The target was a YdbL family protein from Entomomonas.

Target sequence: MNLRKAITMSLLAATLSLPVAAMNLNEAMSALGQAKASGQVGEMANGYLGIVKNEGNAAVITQLINDARKKEYQNLAKKNGITLNDVEVMAGQKAQEKTPAGQYINVGGKWQKK

Starting nanobody, numbered sequentially along the chain: QVQLQESGGGLVQAGGSLRLSCAASGYTRSIVKRGWYRQAPGKEREFVAAIYITGRITYADSVKGRFTISRDNAKNTVYLQMNSLKPEDTAVYYCAALVWGDGISRYWGQGTQVTVSS

The predicted pose of the binder on its target:
Amino acid sequence: MNLRKAITMSLLAATLSLPVAAMNLNEAMSALGQAKASGQVGEMANGYLGIVKNEGNAAVITQLINDARKKEYQNLAKKNGITLNDVEVMAGQKAQEKTPAGQYINVGGKWQKK
Amino acid sequence: QVQLQESGGGLVQAGGSLRLSCAASGYTRSIVKRGWYRQAPGKEREFVAAIYITGRITYADSVKGRFTISRDNAKNTVYLQMNSLKPEDTAVYYCAALVWGDGISRYWGQGTQVTVSS
């Protein structure tokens, strides 16, 4: 392998390692639809996303969305005089019911397509 | 969106029992909490008992040990078994549901009269 090929592979590796750590919540929300459609993430019964296939931005999307969901669930629980767990169970039911055919839900600890 | 219909009220002697039922119809899959409230003449409506989507149950202190709430999810119905009834239990009993649709809203039934005579 000559010097030009070695430099090219080095540069490509550097470019691939950058900006994932900078994803914000708005970007995660915009990416969520594609992450679900591609089978990377799915809806758990407890109201949170889970990773089905850990590729691309699946982990970062899941973390950002779940942190935001938890804050929203806590606020709903306080506002309505119910527990966080009551909200999580209902949110999970709603999210799984709204999941389109071909996308993933977790039932009993197992991923399945709707 | 959700309709609630109570039944089972009536006149009973002190020490007796009644069983109230509340059938839900409409968007019942969105119900987070169902429960019973009561209102005696000239008083504010007060909490009696509730059952939550998680299966958690709560009671007012004044009814603990005498009243039991339960549900039959296949019939979309909750029950209130009222034992050892006292004249102070006399009230209109209302079924209520907390429903998560577009937002979280409370729905009420029309109420059923319970009268406990001495």

All structures and binding effects described here came from computation, not measurement.

Introducing R29V/I53R into the binder sharply lowered its predicted affinity. In CDR1, R29 had formed a salt bridge with target E97 and a backbone hydrogen bond with Q93, while I53 in CDR2 had rested against target D86, V89 and M90. The mutant could not be placed reliably. Losing a charge pair or pushing arginine into a largely nonpolar patch could each have been responsible. The starting design remained the running best.

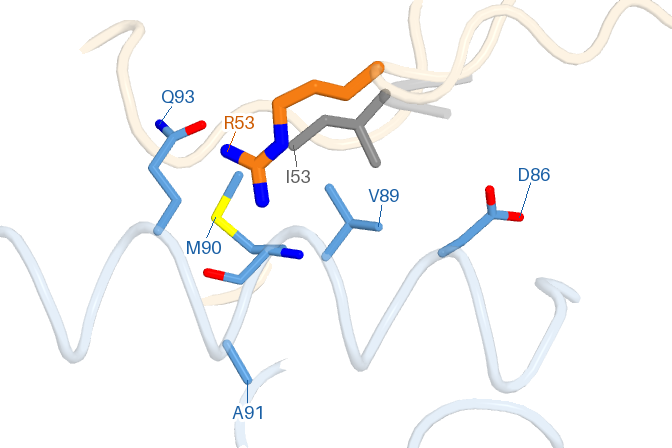
I53R is overlaid on the earlier pose near target D86, V89 and M90, with the old side chain gray, the new one orange and target residues blue. In every panel, a dashed line is a polar contact in that particular model; the description keeps to bonds found in a majority of the models.

Predicted affinity after R29K/S30T/G101A was reduced, and the swaps were dropped. K29 preserved the links to target Q93 and E97, T30 grazed target M90 much as serine had, though no longer K94, and A101 in CDR3 gained a backbone hydrogen bond to target K94. These contacts did not explain the decline.

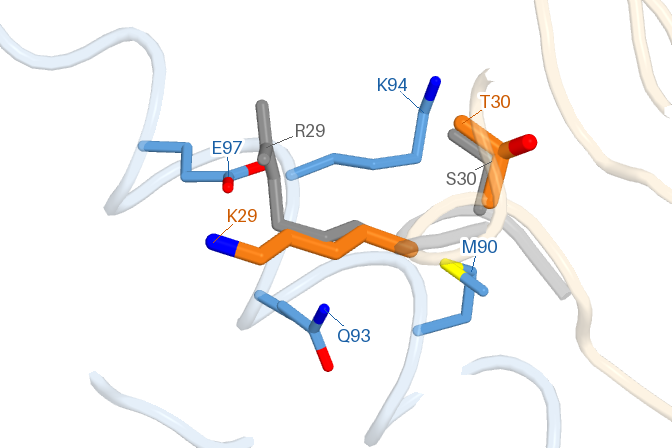
R29K and S30T are shown with target M90, Q93, K94 and E97.

Mutant R29D/T54A was modelled as a severely compromised binder and was discarded. No dependable pose emerged. T54 had touched target N85, D86 and V89 and hydrogen-bonded to D86, and alanine has no hydroxyl to offer. Aspartate at binder position 29 would also have faced the like charge of target E97. Either change might have caused the loss.

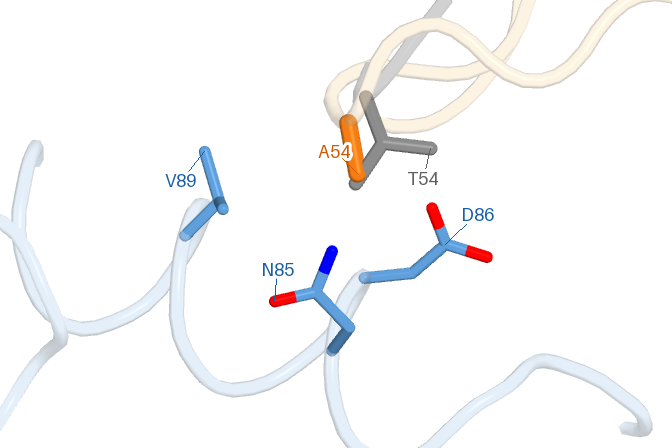
T54A is shown beside target N85, D86 and V89.

The short version for S30Q/G101L was better predicted binding, and this mutant became the running best. S30 had lightly touched target M90 and K94, whereas Q30 brushed M90 and E97. L101 turned a faint contact with target K94 into a backbone hydrogen bond. Since A101 had made that bond in a poorer mutant, the bond alone seemed insufficient to explain the gain.

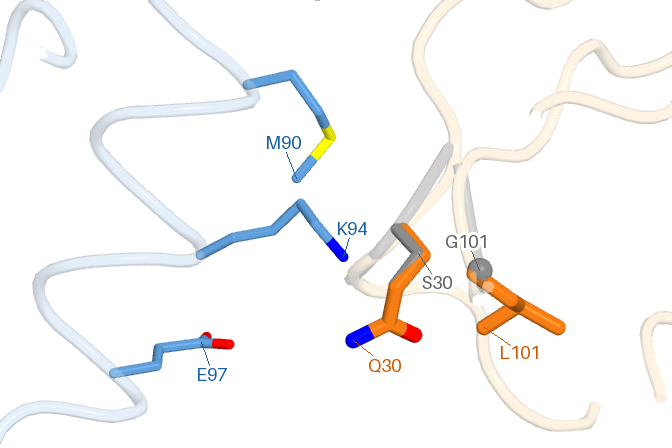
S30Q and G101L appear with target M90, K94 and E97.

Y52F/I53E probably left the binder holding the target far less tightly, according to the prediction, so the running best stood. Y52 had lain against target I82 and D86. The mutant had no trustworthy pose, but glutamate at binder position 53 would have put a negative charge beside target D86 and the nonpolar V89 and M90. That looked harsher than removing the tyrosine hydroxyl, although the swaps were not tested separately.

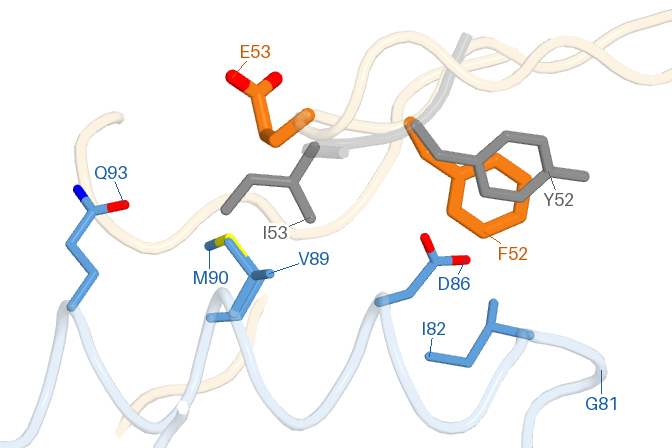
Y52F and I53E are drawn among target I82, D86, V89 and M90.

Introducing R29N/V32L raised the binder's predicted affinity, and both swaps were carried forward. N29 hydrogen-bonded to target E97 in place of arginine's salt bridge and backbone bond. V32 had contacted target M90, and the longer leucine reached I82 as well. Binder Q30 also gained a hydrogen bond to target K94. Fuller hydrophobic packing may have helped, and the salt bridge was evidently dispensable in this setting.

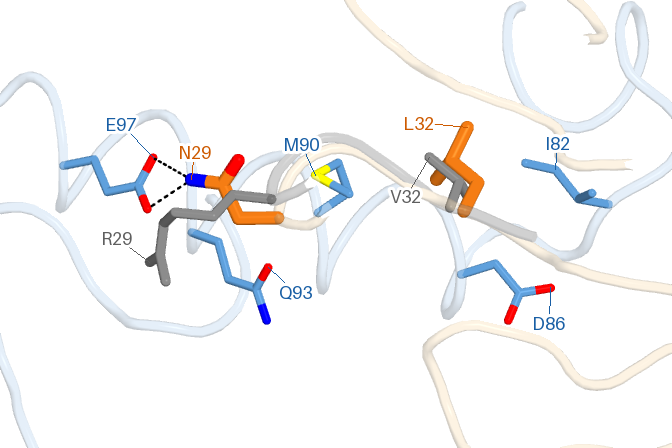
R29N and V32L are shown with target I82, M90, Q93 and E97.

Computed affinity after N29S/Q30S/D102K was essentially unchanged, and the running best was retained. The serines gave up the hydrogen bonds to target E97 and K94 and only skimmed the helix around M90. Binder position 102 made no lasting contact with either charge. The tie suggested that those hydrogen bonds were worth little, as is common where water can take a partner's place.

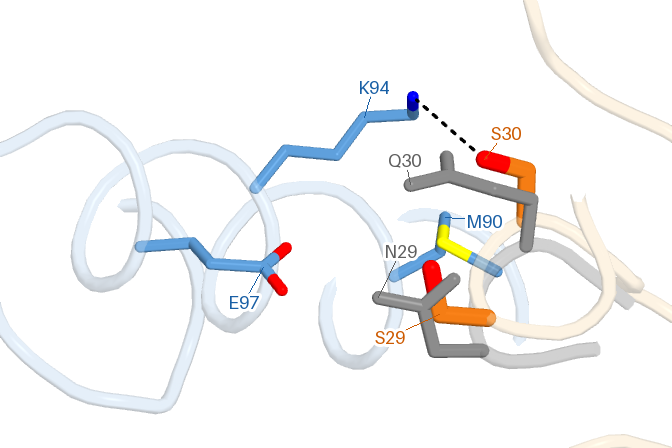
N29S and Q30S appear beside target M90, K94 and E97.

Mutant Q30M/I53A/W100Y behaved as a much weaker binder in the prediction and was rejected. In CDR3, W100 had spanned target L76, V87, M90, A91 and K94, with a backbone hydrogen bond to K94. The smaller tyrosine lost that bond and the contacts with L76 and V87. A53 barely reached target M90, binder T54 stopped packing against target N85 and D86, and binder L98 left target I82. M30 traded a hydrogen bond for packing along target M90, Q93 and K94, and binder N29 and L101 gained backbone hydrogen bonds, but these apparently could not repay the shrinking of two hydrophobic side chains.

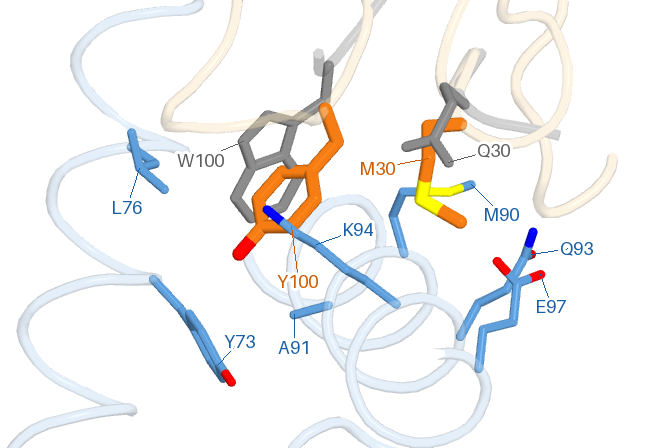
W100Y and Q30M are drawn with target L76, M90, A91, Q93 and K94.

For Y52H/G55D/R106T, the prediction came down to better binding, making it the running best. H52 gave up tyrosine's contact with target I82 but stayed against D86 and added a hydrogen bond to it, a natural pairing of a ring NH with a carboxylate. Binder K33 now met target I82, while binder R56 lost its salt bridge to target D86. Binder positions 55 and 106 had no steady contact before or after. Histidine was thus the most visible explanation, though its effect was not isolated.

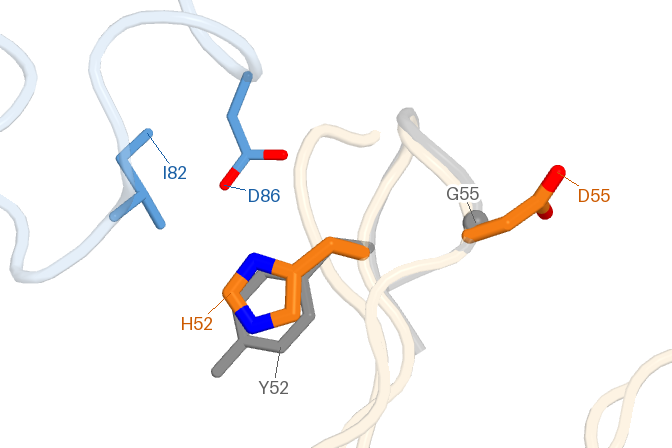
Y52H and G55D are shown with target I82 and D86.

With L32M/K33Y, the binder was expected to hold the target much more loosely, and neither swap was kept. L32 and K33 had both leaned on target I82, with L32 also covering M90. No credible complex was obtained. A flexible methionine next to a bulky aromatic ring may have fitted this shared space poorly, even though both offer nonpolar surface.

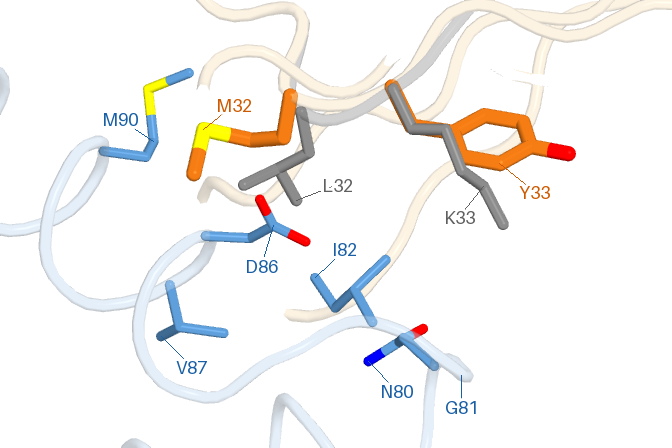
L32M and K33Y are overlaid on the earlier pose near target I82, D86, V87 and M90.

Putting N29Y/L32S/L98Y into the binder greatly lowered its predicted affinity, leaving the running best in place. By then N29 only brushed target M90, Q93 and E97, whereas both leucines sat against target I82. The mutant's placement was uncertain. Serine would have removed nonpolar surface there, and either tyrosine might have crowded the interface.

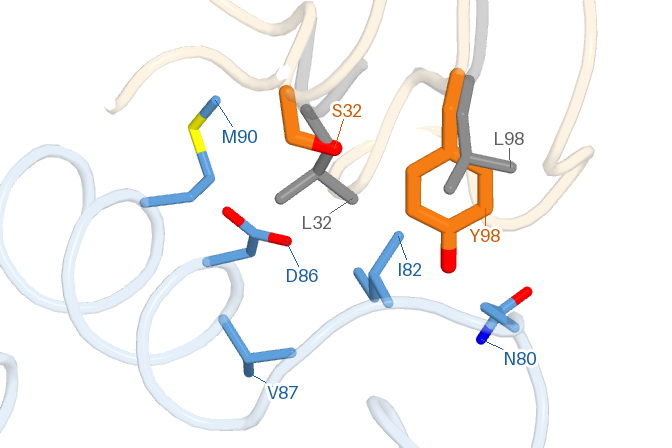
L32S and L98Y are laid onto the earlier pose beside target N80, I82, V87 and M90.

Modelled affinity after I53L/I104L was greatly reduced, so the pair was set aside. L53 still met target V89 and M90 but lost D86, and binder L32 lost target I82. In CDR3, L104 kept isoleucine's contacts with target L76 and N80. Leucine and isoleucine have the same atoms but branch at different carbons, so shape appeared to matter beyond hydrophobicity. The contacts pointed toward position 53 without proving it responsible.

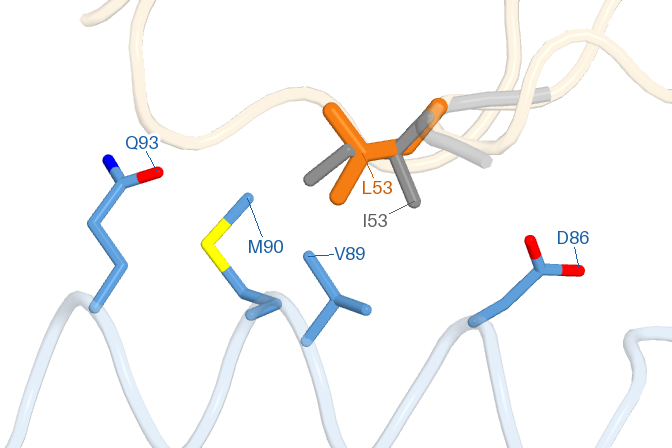
I53L is shown against target D86, V89, M90 and Q93.

Mutant I31Y/L32K/I53M was predicted to be a far poorer binder and went no further. I31 had only grazed target M90, but L32 and I53 had together covered target I82, D86, V89 and M90. With no reliable pose, the cause remained a guess. Burying lysine's charge could have been costly, as could enlarging I31 or replacing the branched shape of I53.

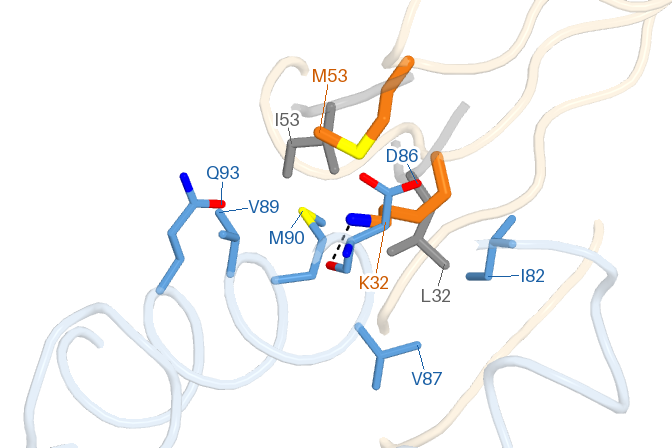
L32K and I53M appear among target I82, D86, V89 and M90.

The short version for Q30N/L32I/H52Y was no real change in predicted binding, and the running best stayed. I32 contacted target I82 and M90 as leucine had, while N30 lost the hydrogen bond to target K94. Y52 regained target I82 but gave up histidine's hydrogen bond to D86. Elsewhere in the binder, K33 left target I82, R56 recovered its salt bridge to target D86, T54 touched target V89, and N29 made a backbone hydrogen bond to target Q93. These gains and losses may have roughly cancelled.

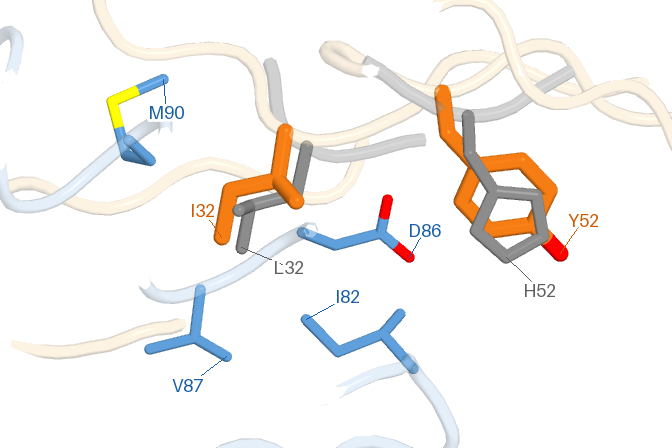
L32I and H52Y are drawn with target I82, D86, V87 and M90.

L32T/L101E/I104A probably left the binder with a much weaker grip, as modelled, and was not adopted. Its position on the target was unresolved. Threonine would have offered less nonpolar surface to target I82 and M90, and alanine less reach toward target L76 and N80. L101 by then made only glancing contact with target K94, and any attraction between that lysine and the new glutamate was apparently not enough to compensate.

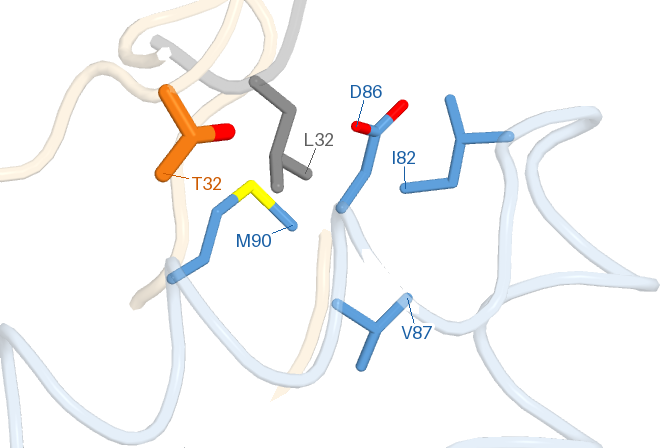
L32T is shown near target I82, D86, V87 and M90.

Introducing T54Y/L101Q/I104S cut predicted affinity steeply, and the running best was kept. The mutant gave no convincing pose. T54 had fitted against target N85 and D86 and hydrogen-bonded to D86, an arrangement that tyrosine's distant hydroxyl would struggle to copy. Serine at binder position 104 would also have withdrawn hydrophobic cover from target L76, so the blame could not be assigned to one swap.

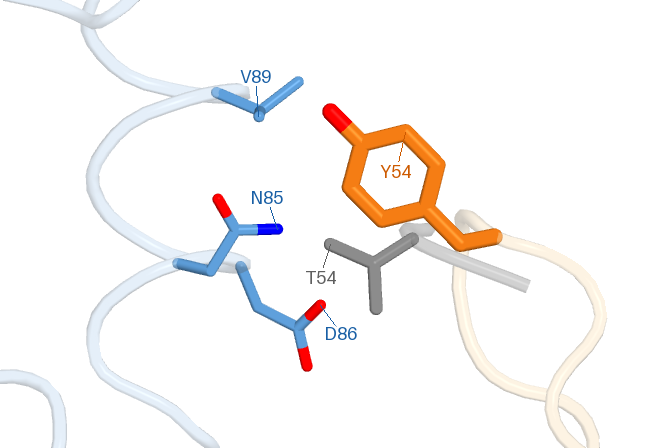
T54Y appears beside target N85, D86 and V89.

Predicted affinity after L101G/G103K was about the same, and the swaps were not carried forward. G101 made a backbone hydrogen bond to target K94, which leucine had only brushed, while binder Q30 lost its bond to that residue. Binder position 103 had no stable contact either way. The leucine side chain at 101 therefore seemed unnecessary in this background.

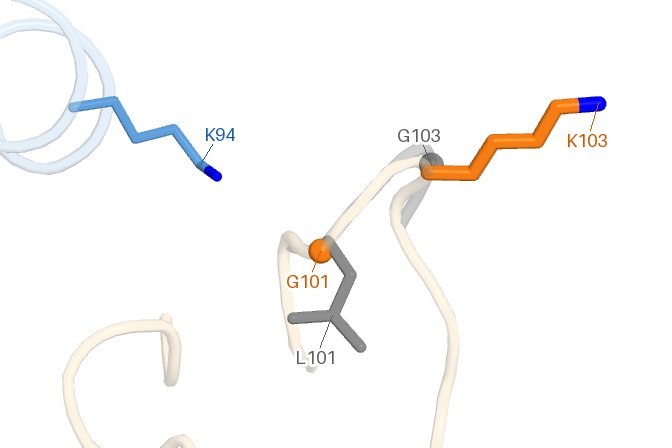
L101G and G103K are shown with target K94.

The best design overall combined S30Q/G101L, R29N/V32L and Y52H/G55D/R106T. It was predicted to bind far better than the starting nanobody, with a confidently modelled interface.

Final sequence: QVQLQESGGGLVQAGGSLRLSCAASGYTNQILKRGWYRQAPGKEREFVAAIHITDRITYADSVKGRFTISRDNAKNTVYLQMNSLKPEDTAVYYCAALVWLDGISTYWGQGTQVTVSS

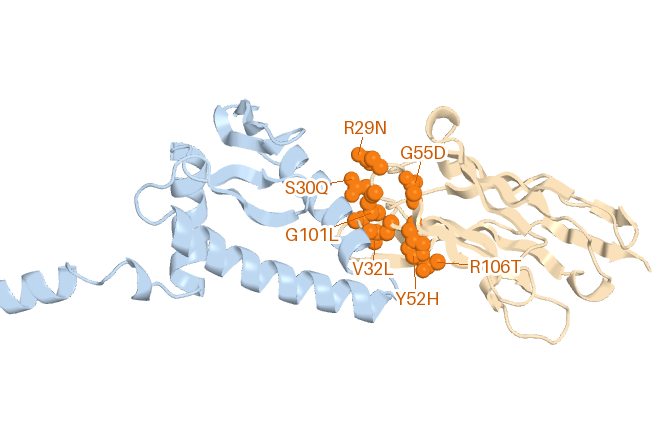
The final complex is shown with the target pale blue, the binder pale orange and the side chains that differ from the start as orange spheres.

The predictions favored closely fitted hydrophobic side chains over target L76, I82, V87, V89 and M90. On the binder, that meant tryptophan at 100 reaching from target L76 to K94, isoleucine at 53, and leucine or isoleucine at 32 bridging target I82 and M90, supported by binder K33, L98 and I104. Target D86 was well served by compact hydrogen-bonding partners, binder T54 and H52, although tyrosine at 52 also appeared in an equivalent mutant. Binder positions 29 and 30 accepted several neutral polar residues, and 101 to 103 allowed some variety.

The predictions argued against shrinking the hydrophobic contact residues, putting charged or polar groups in their place, or adding aromatic bulk at binder positions 33, 54 and 98. Every mutant that replaced binder I53, T54 or I104 fared far worse, even with conservative swaps. Because swaps always came in groups, these preferences remained inferences from the pattern across mutants.